# Substitutions in a minibinder against the anti-sigma70 protein

The target is the anti-sigma70 protein.

Target sequence: MKITKVELMKDIVATASILAKYGCDDILDTQSGFVDFLNELGFTTVRGKPLTIFNFRVMVSSLTQYQKKEIIKEFDAGRIDHLINCMVDE

Starting binder sequence: SGHRRRLRLFIETVRDFKGALLALAHALIERQKGMDVRAILERLFDVVTAQLAKQLGGEGDPAFDAAAREIRDQLLRDVDAAKREHARRNQ

Predicted complex (target, then binder):
């Protein structure tokens, strides 16, 4: 069974939420820093390719409002909203 | 007493963090075929606990290091158990 884009984003957002909760906000300061960290951890696209700032932005921008709500409801909405907005508008 | 209070806070915080990591581990084991979940959690644990130790004045302190190592070992045992449980359920 292949991971879906929404499932992958849930795992990425969960990782970010943990970093923020425990004081590692510096990793989240820039998209490039966060993407580099995700690659270091071993995250990939749903196709198994390395993450880049470009494909990460495409993935986030392709999420519907419903999908974004589904991802957010499990985490701190304020911090997660900031991350999603930064990913889309940068 | 300041040192002992900061060490206690460190241990409590790292134990809470371990719980969050274990929840993430269950999600990753279920969804992330081919990923080295153990390695992901090891790296996250090491990055976060180093930062927590620094914030609490325990960077390089043997007591902080020993506490982190003990909880790290507990985490990895729990991750290995979660992987075995997942494999059993999918037989």
């Amino acid at each position: 069974m292949k991971i879906t884009k929404v499932e992958l984003m849930k795992d990425i957002v969960a990782t970010a939420s943990i970093l923020a909760k425990y004081g590692c906000d510096d990793i989240l300061d820039t998209q490039s820093g966060f993407v580099d960290f995700l690659n270091e951890l071993g995250f990939t696209t749903v196709r198994g390719k390395p993450l880049t700032i470009f494909n990460f932005r495409v993935m986030v921008s392709s999420l519907t409002q419903y999908q974004k709500k589904e991802i957010i409801k499990e985490f701190d909405a304020g911090r997660i909203d900031h991350l999603i907005n930064c990913m889309v508008d940068e | 007493s300041g040192h002992r209070r900061r060490l206690r806070l460190f241990i409590e915080t790292v134990r809470d963090f371990k719980g969050a990591l274990l929840a993430l581990a269950h999600a990753l084991i279920e969804r992330q075929k081919g990923m080295d979940v153990r390695a992901i959690l090891e790296r996250l644990f090491d990055v976060v606990t180093a930062q927590l130790a620094k914030q609490l004045g325990g960077e390089g302190d043997p007591a902080f290091d020993a506490a982190a190592r003990e909880i790290r070992d507990q985490l990895l045992r729990d991750v290995d158990a979660a992987k075995r449980e997942h494999a059993r359920r999918n037989q």

Every structure and every verdict on binding here comes from a computed prediction, not a measurement.

## L24Q and Q55H

Binder L24, in helix 1, rests against target I18, while binder Q55, in helix 2, grazes target G23. What happens when they become glutamine and histidine, respectively?

The variant is a poorer predicted binder, so the starting design remains the running best. Q24 keeps the I18 contact and hydrogen-bonds to target T15, and H55 still only grazes G23. Burying a polar amide may cost more than the hydrogen bond repays, though neither substitution is tested alone.

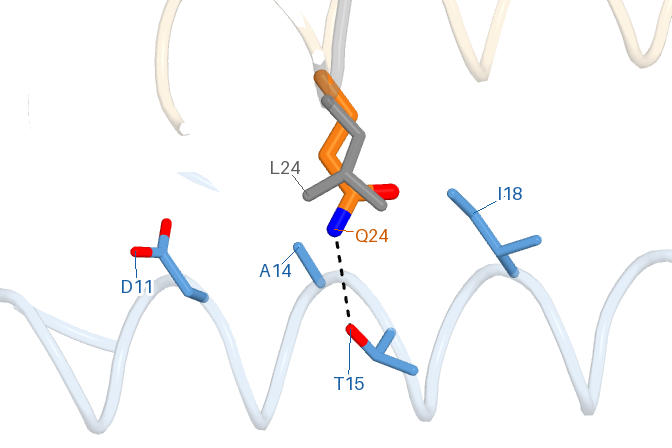
L24Q near target D11, A14, T15 and I18, with the old side chain gray, the new one orange and target residues blue. Here and below, any dashes link polar atoms that lie close in one sampled model; the text goes by what most predictions agree on, which may be fewer bonds.

## F17Y

Binder F17, in helix 1, lies against target I18 and Y22, with a backbone hydrogen bond to Y22. What does adding a hydroxyl with F17Y do?

It gives a poorer predicted binder. Y17 keeps those contacts, but binder D16 loses its backbone hydrogen bond to Y22, and binder A20 and K33 lose touch with target I18 and M1, respectively. The hydroxyl may unsettle the surrounding fit.

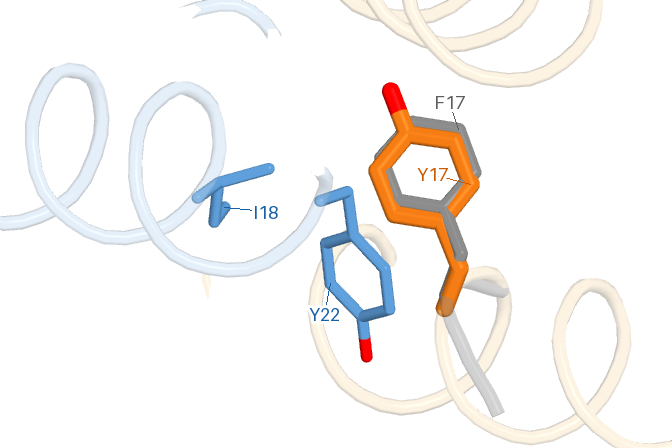
F17Y beside target I18 and Y22.

## M35F and V48A

Binder loop residue M35 covers target G42 and F43, and V48 in helix 2 meets target Y22 and C24. How does the design fare with M35F and V48A?

It is a far poorer predicted binder. F35 retains both partners, whereas A48 leaves Y22 and only skims C24. A gap in the hydrophobic packing is a plausible cause, but the bulky ring at position 35 could contribute.

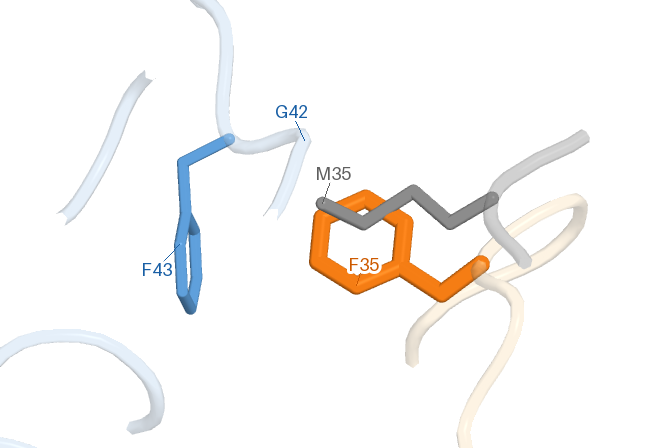
M35F beside target G42 and F43.

## R43V

In binder helix 2, R43 forms a salt bridge with target E40 and leans on target L41. What if it becomes valine?

The result is a poorer predicted binder than the running best. V43 still touches L41, but a short, uncharged side chain cannot pair with E40. The missing salt bridge probably explains much of the decline.

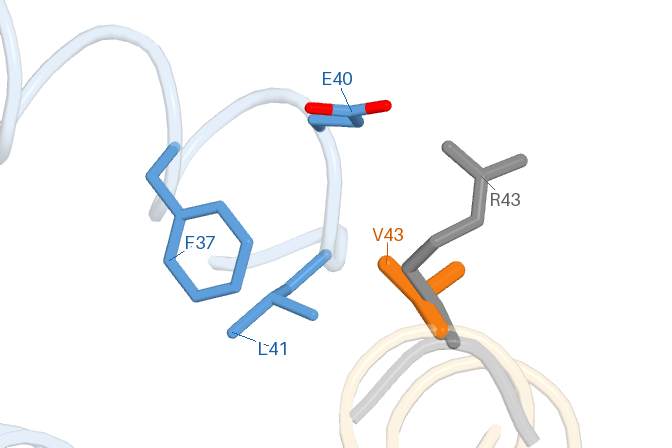
R43V with target F37, E40 and L41.

## D16Y and M35L

Binder D16, in helix 1, makes a salt bridge with target K21 and hydrogen bonds to target Y22, while binder M35 contacts target G42 and F43. What follows from D16Y and M35L?

This pair makes a poorer predicted binder. The modelled pose shifts: Y16 gives up K21 and Y22 for target L83, and L35 holds only F43. Losing the aspartate's polar contacts may be responsible, although the two effects cannot be separated.

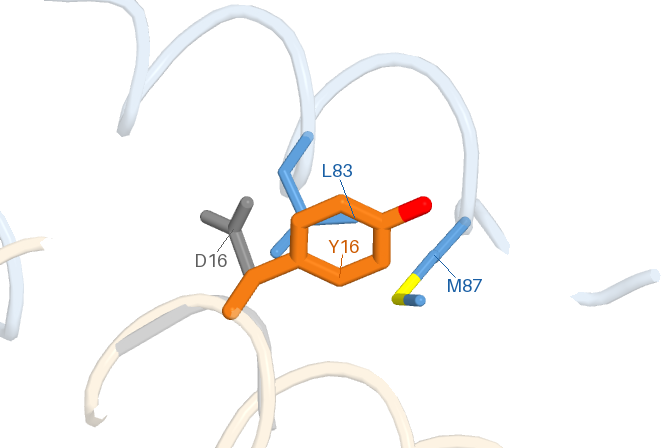
D16Y near target L83 and M87, with the old binder laid onto the new pose.

## R31Y

At the end of binder helix 1, R31 lies along target I3 and E7 and forms a salt bridge with target D11. How does tyrosine compare?

With R31Y the design is a poorer predicted binder. The ring preserves the packing against I3 and E7 but has no interaction with D11, which suggests that a polar link to that aspartate matters beyond the packing.

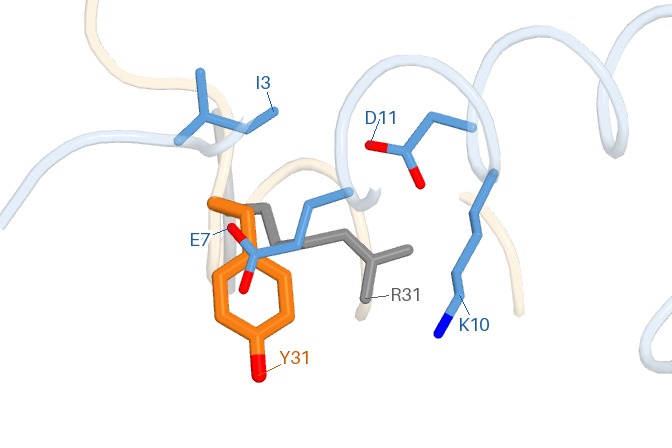
R31Y among target I3, E7, K10 and D11.

## V14L and K83E

Neither V14 in binder helix 1 nor K83 in helix 3 has a lasting contact with the target. What do V14L and K83E do?

Predicted binding is about the same, and the starting design stays the running best. The new side chains also make no steady target contact, which probably explains why added bulk and a reversed charge matter so little.

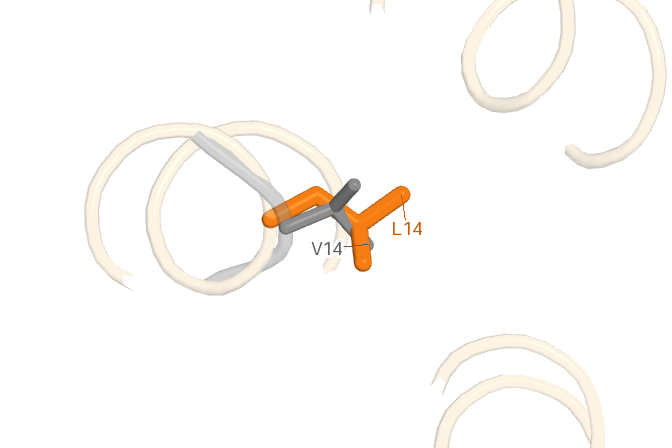
V14L, with no target residue close enough to draw.

## F17L and A20D

Binder F17 contacts target I18 and Y22, and binder A20, a turn further along helix 1, touches I18. What comes of combining F17L with A20D?

The variant is a better predicted binder and becomes the running best, so both substitutions carry forward. D20 still touches I18 and adds a salt bridge to target K21 and a hydrogen bond to Y22. L17 releases I18 but keeps its Y22 contacts. In binder helix 2, Q51 gains packing and a hydrogen bond at target G23, and L52 settles against Y22.

The aspartate's charge and hydrogen-bonding ability suit this lysine and tyrosine, and the smaller leucine may let helix 2 approach. Neither substitution can take the credit alone.

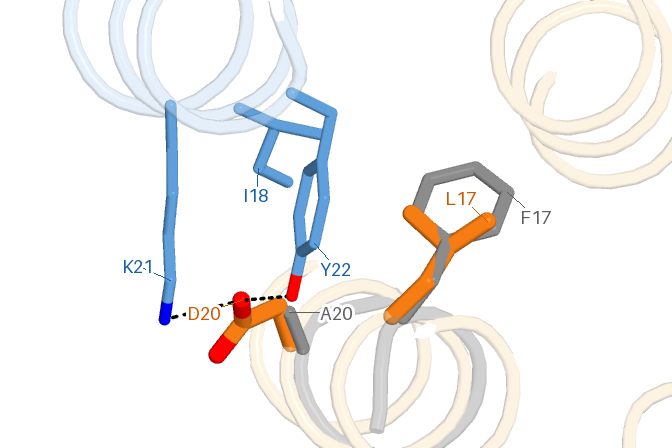
A20D and F17L with target I18, K21 and Y22.

## D20F and R31H

Binder D20 now engages target I18, K21 and Y22, while binder R31 reaches target I3, E7 and D11. Where do D20F and R31H leave the design?

It is a comparable predicted binder, and neither substitution is kept. F20 trades the polar contacts for packing against I18 and K21, and binder D16 regains a hydrogen bond to Y22. H31 retains the arginine's partners and hydrogen-bonds to D11. These replacements may offset the lost salt bridges.

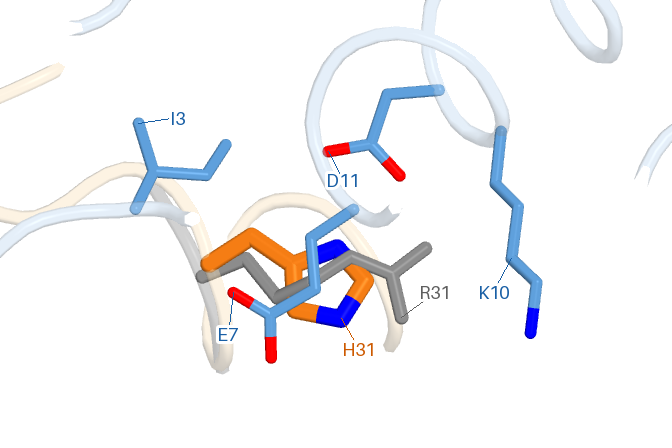
R31H among target I3, E7, K10 and D11.

## L17K and R31K

Binder L17 sits against target Y22, and binder R31 spans target I3, E7 and D11. What if both become lysine?

A far poorer predicted binder results. K17 still touches Y22, but the backbone hydrogen bonds from binder positions 16 and 17 to that tyrosine vanish, as does its contact with binder L52. K31 keeps E7 and the D11 salt bridge while losing I3. A charge at position 17 probably disturbs the cluster around Y22, though R31K may share the blame.

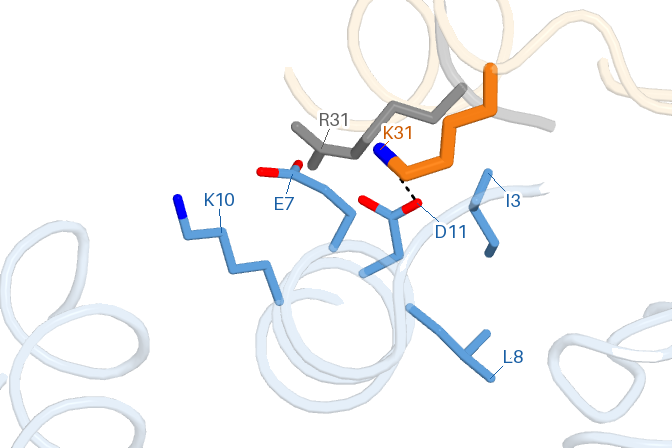
R31K with target I3, E7, L8, K10 and D11.

## D16T and L28I

In the running best, binder D16 makes only a backbone hydrogen bond to target Y22, and L28 in helix 1 presses against target D11 and F43. What is the effect of D16T with L28I?

Predicted binding hardly changes, so the running best stands. T16 preserves the backbone bond, while I28 leaves F43 and just brushes D11. With D20 present, the binder seems to need neither the aspartate at position 16 nor all of the packing at 28.

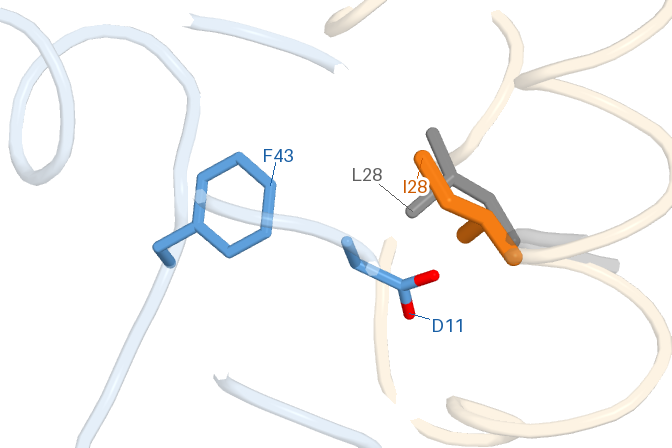
L28I beside target D11 and F43.

## L24T and Q32E

Binder L24 rests on target I18, and binder loop residue Q32 touches target I3 and hydrogen-bonds to target D11. How do L24T and Q32E fare?

Together they make a poorer predicted binder. T24 scarcely reaches target A14 and I18, and E32 has no stable target contact. Either could matter: threonine is shorter and more polar than leucine, and glutamate replaces a hydrogen-bond donor with a charge that D11 should repel.

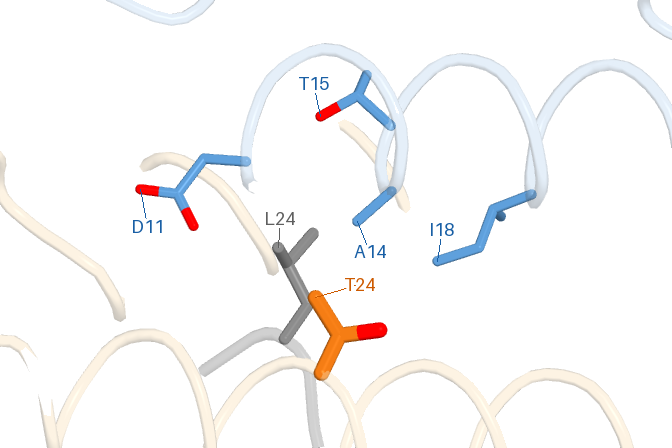
L24T near target D11, A14, T15 and I18.

## D16L and L52A

Binder D16 and L52 both meet target Y22, the first through a backbone hydrogen bond and the second through packing. What happens with D16L and L52A?

The variant is a similar predicted binder and is not carried forward. L16 maintains the backbone bond, while A52 no longer reaches the target. The leucine at position 52 therefore appears to be a minor part of the interface.

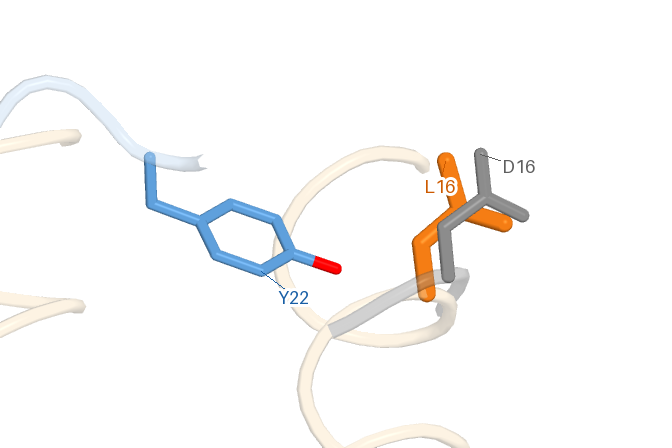
D16L beside target Y22.

## D16L and Q55Y

Binder Q55 lightly touches target Y22 and G23. What if Q55Y accompanies D16L, at the binder position with a backbone hydrogen bond to Y22?

Predicted binding stays level with the running best, which is retained. L16 again keeps the backbone bond, Y55 finds no steady partner, and binder Q51 loses its contacts with G23. This edge of the interface seems to contribute little.

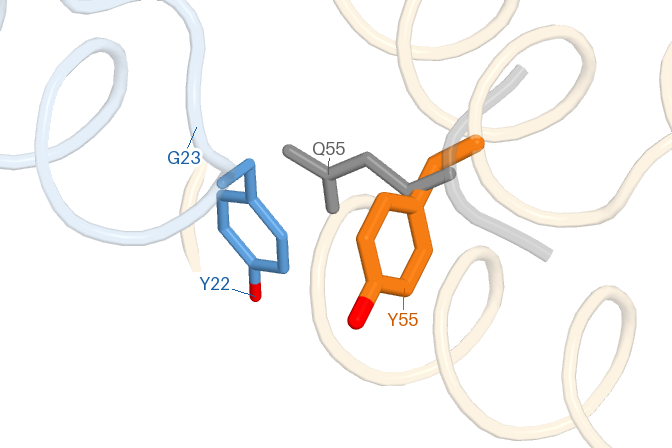
Q55Y near target Y22 and G23.

## I40A

Binder I40, early in helix 2, lies against target L41. What does trimming it to alanine do?

The design is a better predicted binder, and I40A joins F17L and A20D in the running best. A40 still touches L41, while binder Q32 gains a contact with target F43 and binder R31 loses one with target I3. The smaller side chain may let the neighboring loop sit more comfortably, but the contacts alone do not clearly explain the gain.

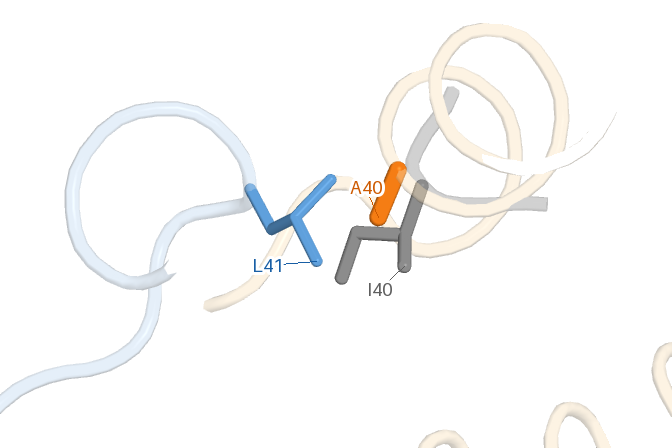
I40A beside target L41.

## L28E and R31E

Binder L28 contacts target D11 and F43, while binder R31 touches target E7 and pairs with D11. How does the design respond to glutamate at both positions?

It becomes a far poorer predicted binder. E28 sits close to D11, and E31 close to both E7 and D11. The salt bridge is gone, and binder L24 loses target I18. Repulsion between like charges is the likely cause, though each substitution's share is unknown.

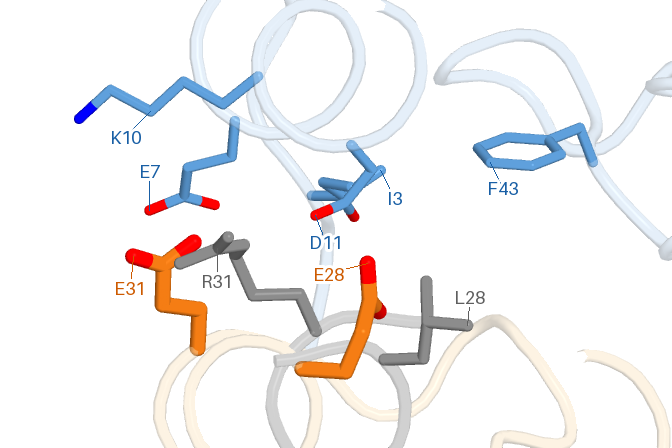
R31E and L28E with target I3, E7, K10, D11 and F43.

## A82E

Binder A82, in helix 3, has no regular contact with the target. What does glutamate do there?

The variant is neither a better nor a poorer predicted binder, and alanine stays. E82 also makes no steady target contact, so its charge is probably too remote to affect the interface.

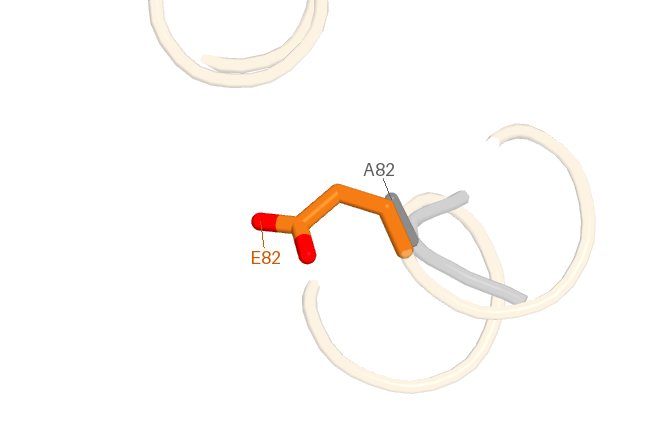
A82E, with no target residue near enough to show.

## V47A and A82E

Binder V47, in helix 2, touches target F37. What happens when V47A is combined with A82E, away from the interface?

This is a roughly equivalent predicted binder, leaving the running best unchanged. A47 still reaches F37, binder R43 now touches that ring too, and binder Q55 hydrogen-bonds to the backbone of target G23. A methyl group seems sufficient here, perhaps helped by these adjustments.

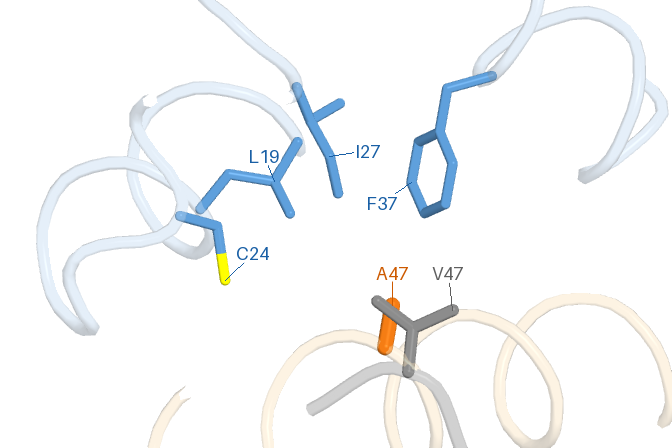
V47A among target L19, C24, I27 and F37.

## V14A and A82E

Binder V14 and A82 both lack a consistent target partner. What results from V14A together with A82E?

Predicted binding is much the same, and neither substitution is adopted. Both new residues stay out of steady contact with the target. Binder Q51 loses its contacts with target G23, again suggesting that they are dispensable.

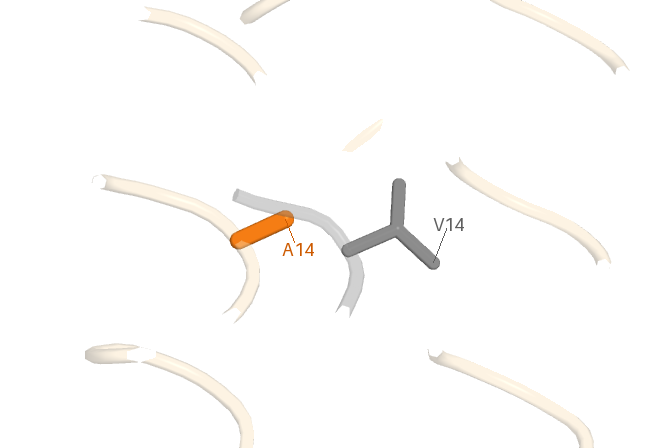
V14A, with no target residue close enough to draw.

## What the target wants from a binder

The best design overall carries F17L, A20D and I40A, and is a far better predicted binder than the starting design, with a confidently modelled interface.

Final binder sequence: SGHRRRLRLFIETVRDLKGDLLALAHALIERQKGMDVRAALERLFDVVTAQLAKQLGGEGDPAFDAAAREIRDQLLRDVDAAKREHARRNQ

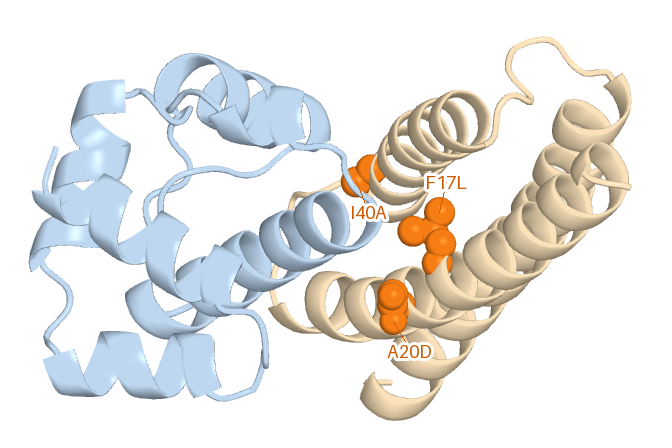
The final complex, with the target pale blue, the binder pale orange and the side chains that differ from the start as orange spheres.

The predictions favor a hydrophobic center. Binder L17, L21 and L24 cover target Y22 and I18, binder L44 lies among target T15, L19, F37 and L41, and binder V48 meets target Y22 and C24. Binder M35 covers the target loop at G42 and F43. The case for L21 and L44 rests on modelled contacts alone, since neither is varied. Size needs to suit each site: alanine is preferred to isoleucine at binder position 40 and is tolerated at 47.

Around that center, the predictions favor complementary polar groups: binder D20 facing target K21 and Y22, binder R43 facing target E40, and positive or hydrogen-bond-donating side chains at binder positions 31 and 32 facing target D11. There is some latitude, as phenylalanine at 20 paired with histidine at 31 does about as well. Binder positions 14, 52, 82 and 83 tolerate the substitutions tried, as do 16 and 55 once L17 and D20 are present.

Single substitutions argue against tyrosine at binder position 17 or 31 and valine at 43. With less certainty about individual causes, paired substitutions argue against acidic residues at 28, 31 and 32, polar residues at 24, lysine at 17, alanine at 48 and replacing M35. The predictions favor keeping the center nonpolar and keeping negative charge away from target E7 and D11.